Target, flagellar FliJ protein from Ruegeria: MRFTGLADLKRLSDAAFQKEQQTLRPYIEAEAEILQKLSRLDAQLQQTRQNSGQADGYQVTGTDVLWRGWEEATRRKLNTDLARVRAQKLTKMQALRKAFGRKQALGQLLEEQQKARRDMLMKKRSRQ

Starting binder, a 64-residue miniprotein: MDERTIRGLANFFKTVKSIGDEDEVEFARDKLKDRSESYKRLALEAAKRAGNDDVVRVLEELLA

Backbone model:
């Protein structure tokens, strides 16, 4: 085993973990944005149902049909986008998990190497 | 009666603007182009109240 290889691998694993964290963030933010839009759409639908239950000019003028068409199309698009973002997020979370595992494993190996070196130096001093 | 229609349309146009759908202008054009002139005028008032300038422009083109 090369003496600089383990320390270099540890540094690379730390960088890889940090990169995967940065790569995941946009997907978390995109998911939150889509969920917020769906929440606003749901709130508006509840308000519209309350208004239309009073049988007003809303239905006579065809405004409820305009609403229904737009809402259905918009909800379909948002749900499709959400599913795509969640699939991408899942893939990035799996990559992050693997990078973390490699980082922890290399950290343990480096610590064991350092302890063995200290123990060898202590034995050398005690013979003198 | 007209005020209830204007309020309903204004609420709709405000919601459309707040969600920021890329297709909102084309959807509005498709649904409004064949409506009566009096309905389009009510919708124009509503779009102005809602501050939805994109829909205002669509309705001004349709009423021209």

The site is helical. It offers hydrophobic L41, L66, W67 and W70, polar Q44, T61 and T63, and positively charged K37, R40 and K77. The binder meets it mainly through helix 1, with additional contacts from helices 2 and 3 and a loop. All structures and outcomes here come from computer prediction, so real binding may differ. Each variant carries swaps in the binder and is compared with the parent sequence, the best design up to that point.

## Variant 1

What does D54P do in helix 4?

Result: No change in binding is predicted. Neither aspartate nor proline makes lasting contact with the target, and the parent sequence stays.

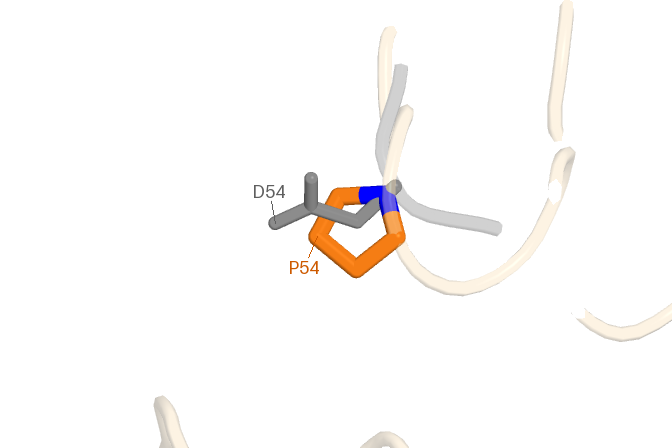
D54P has no target residue near enough to draw; close-ups show old side chains in gray, new ones in orange and target residues in blue. Throughout, dashed lines are the polar contacts of just the one model drawn; only those that persist from model to model count as bonds in the text.

## Variant 2

How does I19V/D21N, in helix 1 and the following loop, fare?

Result: The pair is predicted to be harmless, but is not adopted. The smaller valine trades target L41 for K37 while staying against W70. Position 21 only grazes the target either way.

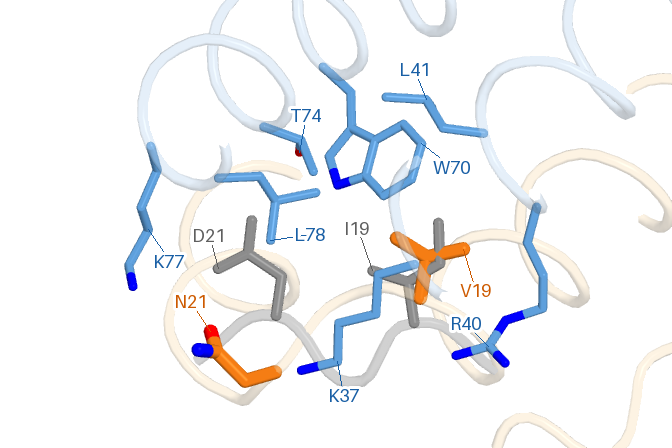
I19V/D21N with target K37, L41, W70, T74 and K77.

## Variant 3

What follows from F12L/V16M in helix 1?

Result: This variant is predicted to bind more tightly and becomes the parent sequence. Leucine keeps phenylalanine's contacts with target W67 and W70, exchanging L66 for Q44. Methionine reaches both tryptophans, where valine meets only W70. Flexible hydrophobic chains may fit these broad rings better, though neither swap is tested alone.

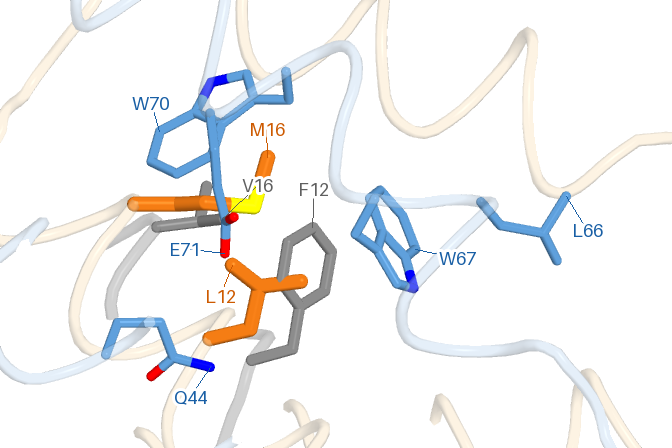
F12L/V16M with target Q44, L66, W67 and W70.

## Variant 4

Does N11K in helix 1 matter?

Result: Predicted binding is about the same, so the parent sequence stands. Asparagine brushes target Q44 and Q47, and lysine brushes Q44 and N51. Nearby packing rearranges without apparent net benefit.

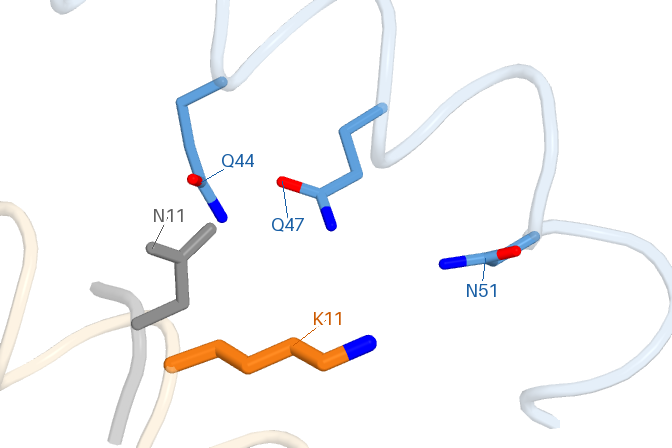
N11K with target Q44, Q47 and N51.

## Variant 5

What is the effect of E24N in helix 2?

Result: The swap is predicted to be helpful and is carried forward. Glutamate hardly reaches target W70, whereas asparagine hydrogen-bonds to it. A short, neutral amide probably suits the edge of this hydrophobic patch better than a charge.

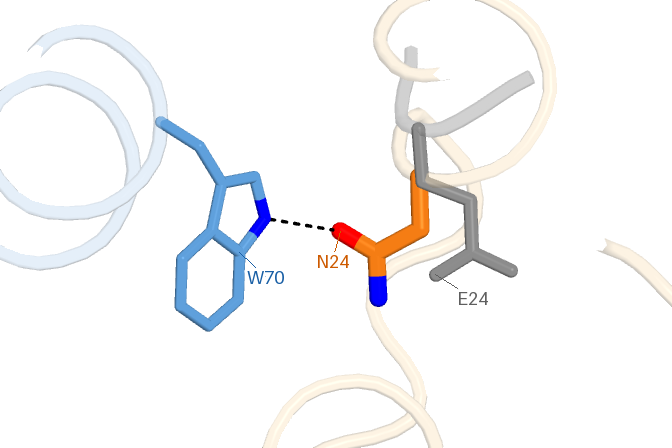
E24N with target W70.

## Variant 6

How does S18Q/K31L, spanning helices 1 and 2, compare?

Result: It is predicted to bind more weakly and is dropped. Glutamine packs against target R40 and hydrogen-bonds to it, replacing serine's backbone hydrogen bond. Leucine keeps target L66 but loses W67, which the longer lysine reaches. Binder D21 and D23 also lose salt bridges to target K77, possibly adding to the cost.

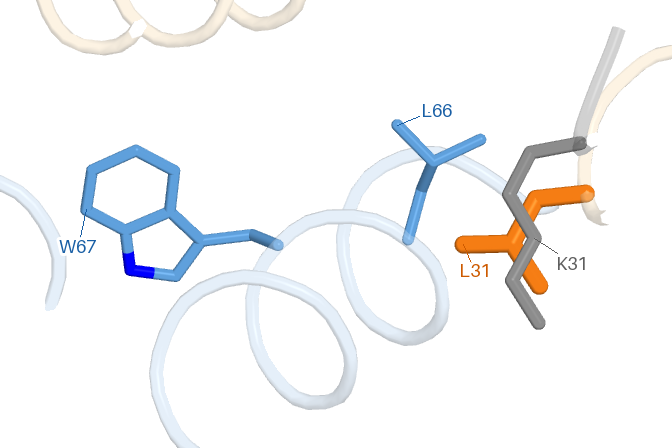
K31L with target L66 and W67.

## Variant 7

What happens with L9I/K31E, in helices 1 and 2?

Result: The pair is predicted to be harmful and is set aside. Isoleucine holds target T63 but loses W67. Glutamate loses W67 too and only skims L66. Reduced cover of this hydrophobic surface is a plausible cause, with either swap potentially responsible.

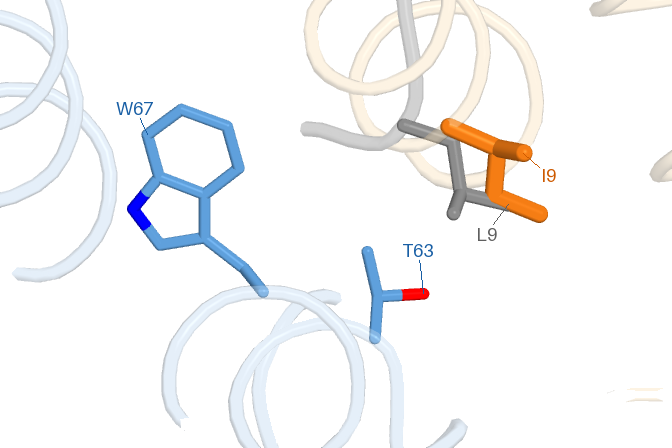
L9I with target T63 and W67.

## Variant 8

How does helix 1 respond to M16Q/I19V?

Result: Weaker binding is predicted, and the parent sequence remains. Polar glutamine keeps target W70 but gives up W67. Valine gains packing against target R40, but loses L41, T74 and a backbone hydrogen bond to K37. Since I19V is tolerated in variant 2, suspicion leans toward the loss of methionine.

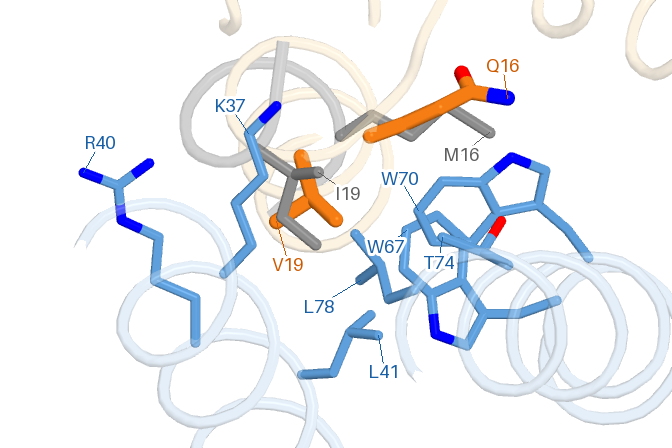
M16Q/I19V with target K37, R40, L41, W67, W70 and T74.

## Variant 9

What does I19L/F27Q do across helices 1 and 2?

Result: These swaps are predicted to be harmless, though they are not kept. Leucine loses target L41 and T74, and glutamine loses W67 and G69. Both still lie against W70, but the contacts do not explain why the losses cost so little.

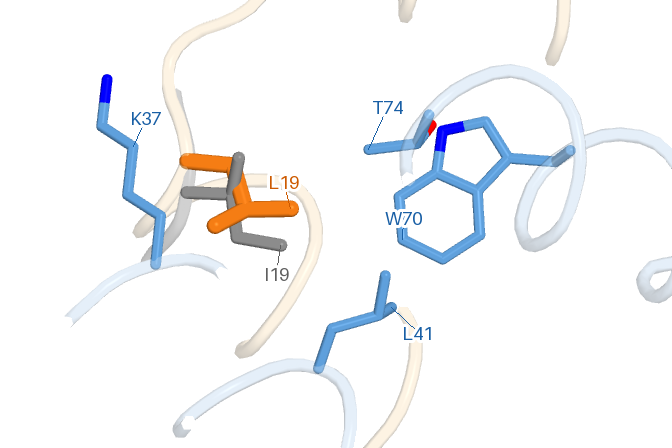
I19L with target K37, L41, W70 and T74.

## Variant 10

What comes of D2H/R35L, in helix 1 and the loop after helix 2?

Result: The variant is predicted to bind more weakly and is discarded. Position 2 stays clear of the target. Arginine 35 rests against target L66, while leucine makes no lasting contact, so reach may matter more here than hydrophobicity. Binder D21 also loses its salt bridge to target K77.

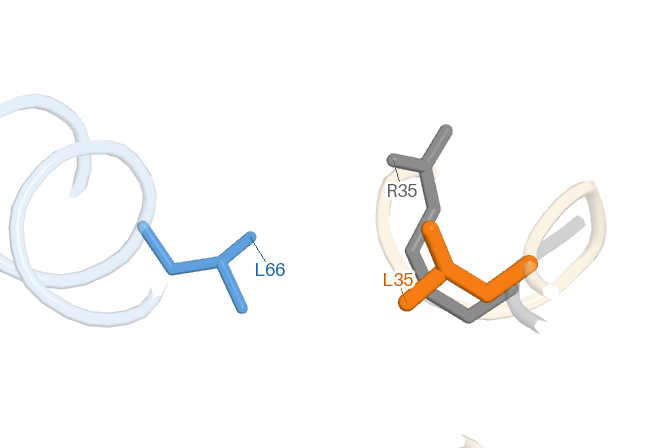
R35L with target L66.

## Variant 11

How does T15A/I19V in helix 1 perform?

Result: Tighter binding is predicted, making this the parent sequence. Threonine touches target L41 and Q44, whereas alanine sits against Q44, W67 and W70. Valine keeps L41 and W70, exchanges K37 and T74 for R40, and moves its backbone hydrogen bond to R40. The binder shifts, and its S18 gains a hydrogen bond to target Q44. Smaller side chains may let the helix settle closer, although the credit belongs to the pair.

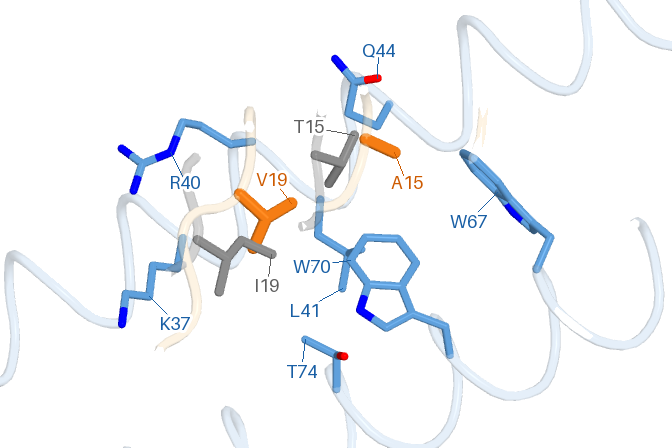
T15A/I19V with target K37, R40, L41, Q44, W67 and W70.

## Variant 12

What about G8H/Y39R, in helices 1 and 3?

Result: This pair is predicted to be very harmful and is rejected. Histidine packs against target Y58 and T63, which glycine only approaches. Arginine loses tyrosine's light contact with target T63 and L66, and binder E22 loses a salt bridge to target K37. These modest changes do not readily explain so large a drop.

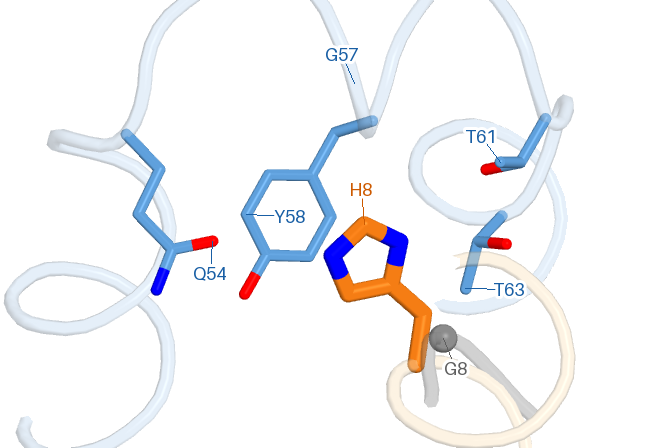
G8H with target G57, Y58, T61 and T63.

## Variant 13

How does G8H/N11E in helix 1 fare?

Result: It is predicted to bind more weakly, leaving the parent sequence in place. Histidine packs widely and hydrogen-bonds to target T61 and the G57 backbone, while glutamate hydrogen-bonds to Y58. Both original residues make only faint contact. However, binder S18 loses packing against target Q44, and binder D21 its salt bridge to K37. Bulk at position 8 may disturb the fit farther along.

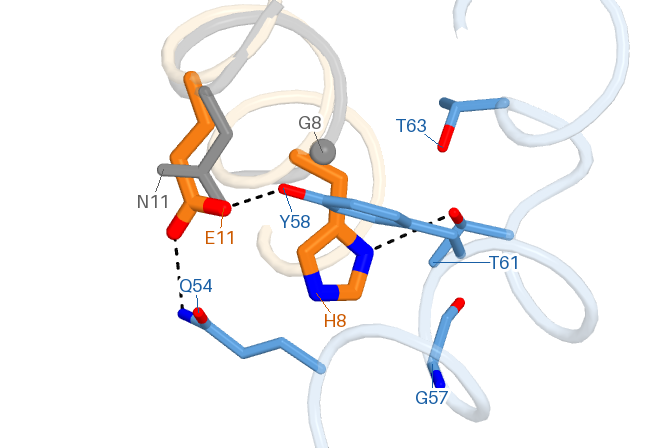
G8H/N11E with target G57, Y58, T61 and T63.

## Variant 14

What does R4L/Y39R do in helices 1 and 3?

Result: Much weaker binding is predicted, and the variant is dropped. Leucine meets target G57 just as arginine does. Arginine 39 leaves target T63 and L66 and merely brushes T61. Y39R is shared with the steep loss in variant 12, making it the likelier cause, perhaps because tyrosine supports the binder's own fold.

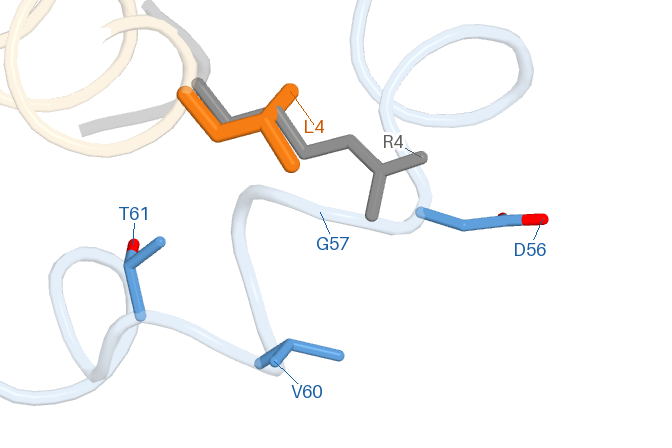
R4L with target D56, G57, V60 and T61.

## Variant 15

Does S18A/D21N, in helix 1 and its adjoining loop, change binding?

Result: Little difference is predicted, and the parent sequence stays. Alanine loses serine's hydrogen bond to target Q44 but keeps the packing there and the backbone bond to R40. Neutral asparagine gives up salt bridges to target K37 and K77 and leans on T74. A new backbone hydrogen bond from binder G20 to target K37 may compensate.

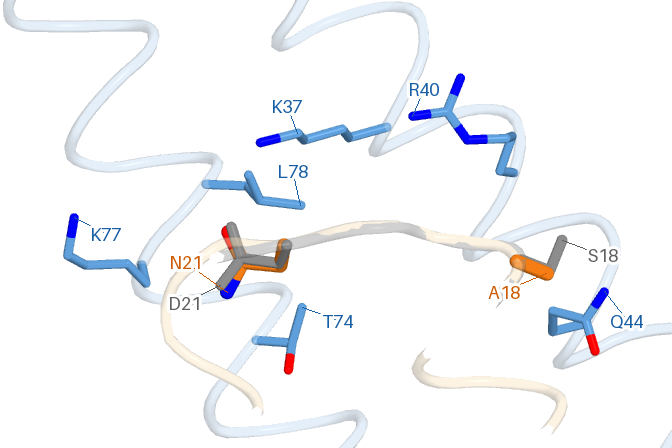
S18A/D21N with target K37, R40, Q44, T74 and K77.

## Variant 16

What is the outcome of E22D/F27D, in the loop and helix 2?

Result: The variant is predicted to bind far more weakly and is not kept. The shorter aspartate 22 loses glutamate's salt bridges to target K37 and K77. Aspartate 27 loses phenylalanine's packing against target L66, G69 and W70, and the binder shifts. Glutamine is tolerated at 27 in variant 9, so short reach or charge seems a likelier problem than losing the ring itself.

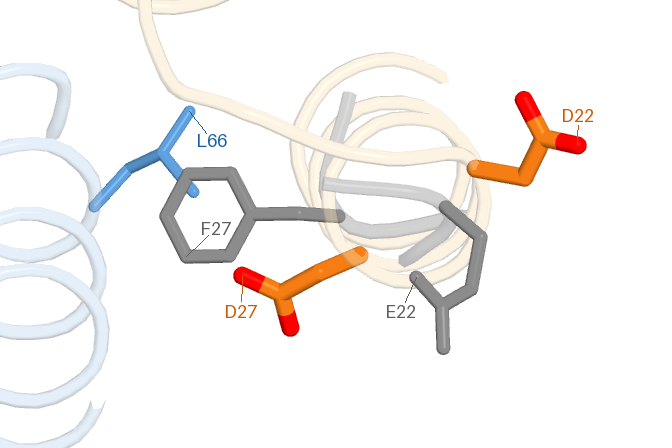
E22D/F27D with target L66, the old binder overlaid on the new pose.

## Variant 17

How does R4F/D21E, in helix 1 and the following loop, compare?

Result: The swaps are predicted to be harmless but are not adopted. Phenylalanine keeps the contact with target G57. Glutamate retains salt bridges to target K37 and K77 and reaches L78, but approaches the like-charged D81. Binder E22 and D23 lose their bridges to K77, so gains and losses may cancel.

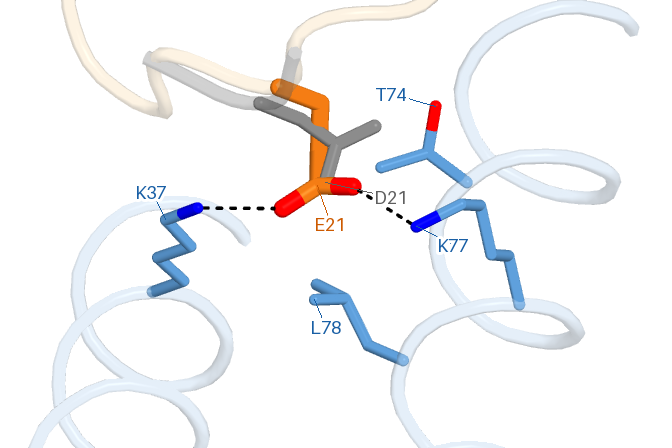
D21E with target K37, T74, K77 and L78.

## Variant 18

What follows from R4L/S18A in helix 1?

Result: The pair is predicted to be helpful and is carried forward. Leucine stays against target G57. Alanine keeps its packing against target Q44 and the backbone bond to R40, losing serine's hydrogen bond to Q44. The contacts do not explain the gain, though alanine's preference for helices could contribute.

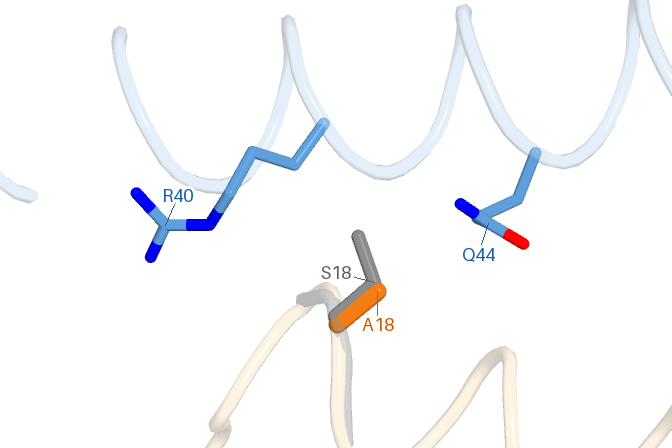
S18A with target R40 and Q44.

## The resulting design

Variant 18 is the best overall, combining R4L/F12L/T15A/V16M/S18A/I19V/E24N. It is predicted to bind much more tightly than the starting binder, with a confidently modelled interface.

Final binder: MDELTIRGLANLFKAMKAVGDEDNVEFARDKLKDRSESYKRLALEAAKRAGNDDVVRVLEELLA

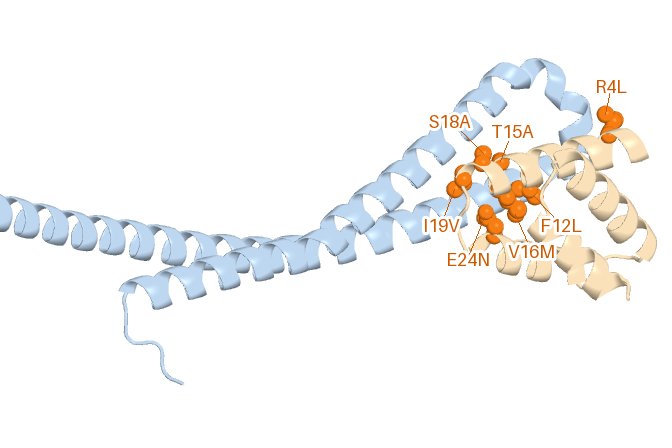
The final complex, with the target in pale blue, the binder in pale orange and side chains differing from the start as orange spheres.

## What this target wants

The predictions favor hydrophobic cover of target W67 and W70, supplied by binder L12, A15, M16 and V19, with F27 alongside. Positions 12 and 16 suit flexible nonpolar chains, while 15, 18 and 19 suit small ones near target R40, L41 and Q44. Asparagine at 24, the only improvement isolated by a single swap, adds a hydrogen bond to W70.

Around this core, the predictions favor keeping binder L9 near target T63, and long side chains at 31 and 35 near target L66. Acidic binder residues 21 to 23 complement target K37 and K77, although position 21 also tolerates asparagine.

They argue against arginine in place of binder Y39, histidine at 8, glutamine at 16, shorter replacements for K31 or R35, and aspartates at 22 and 27 together. Each of these warnings comes from paired swaps, so the share of any one residue remains uncertain.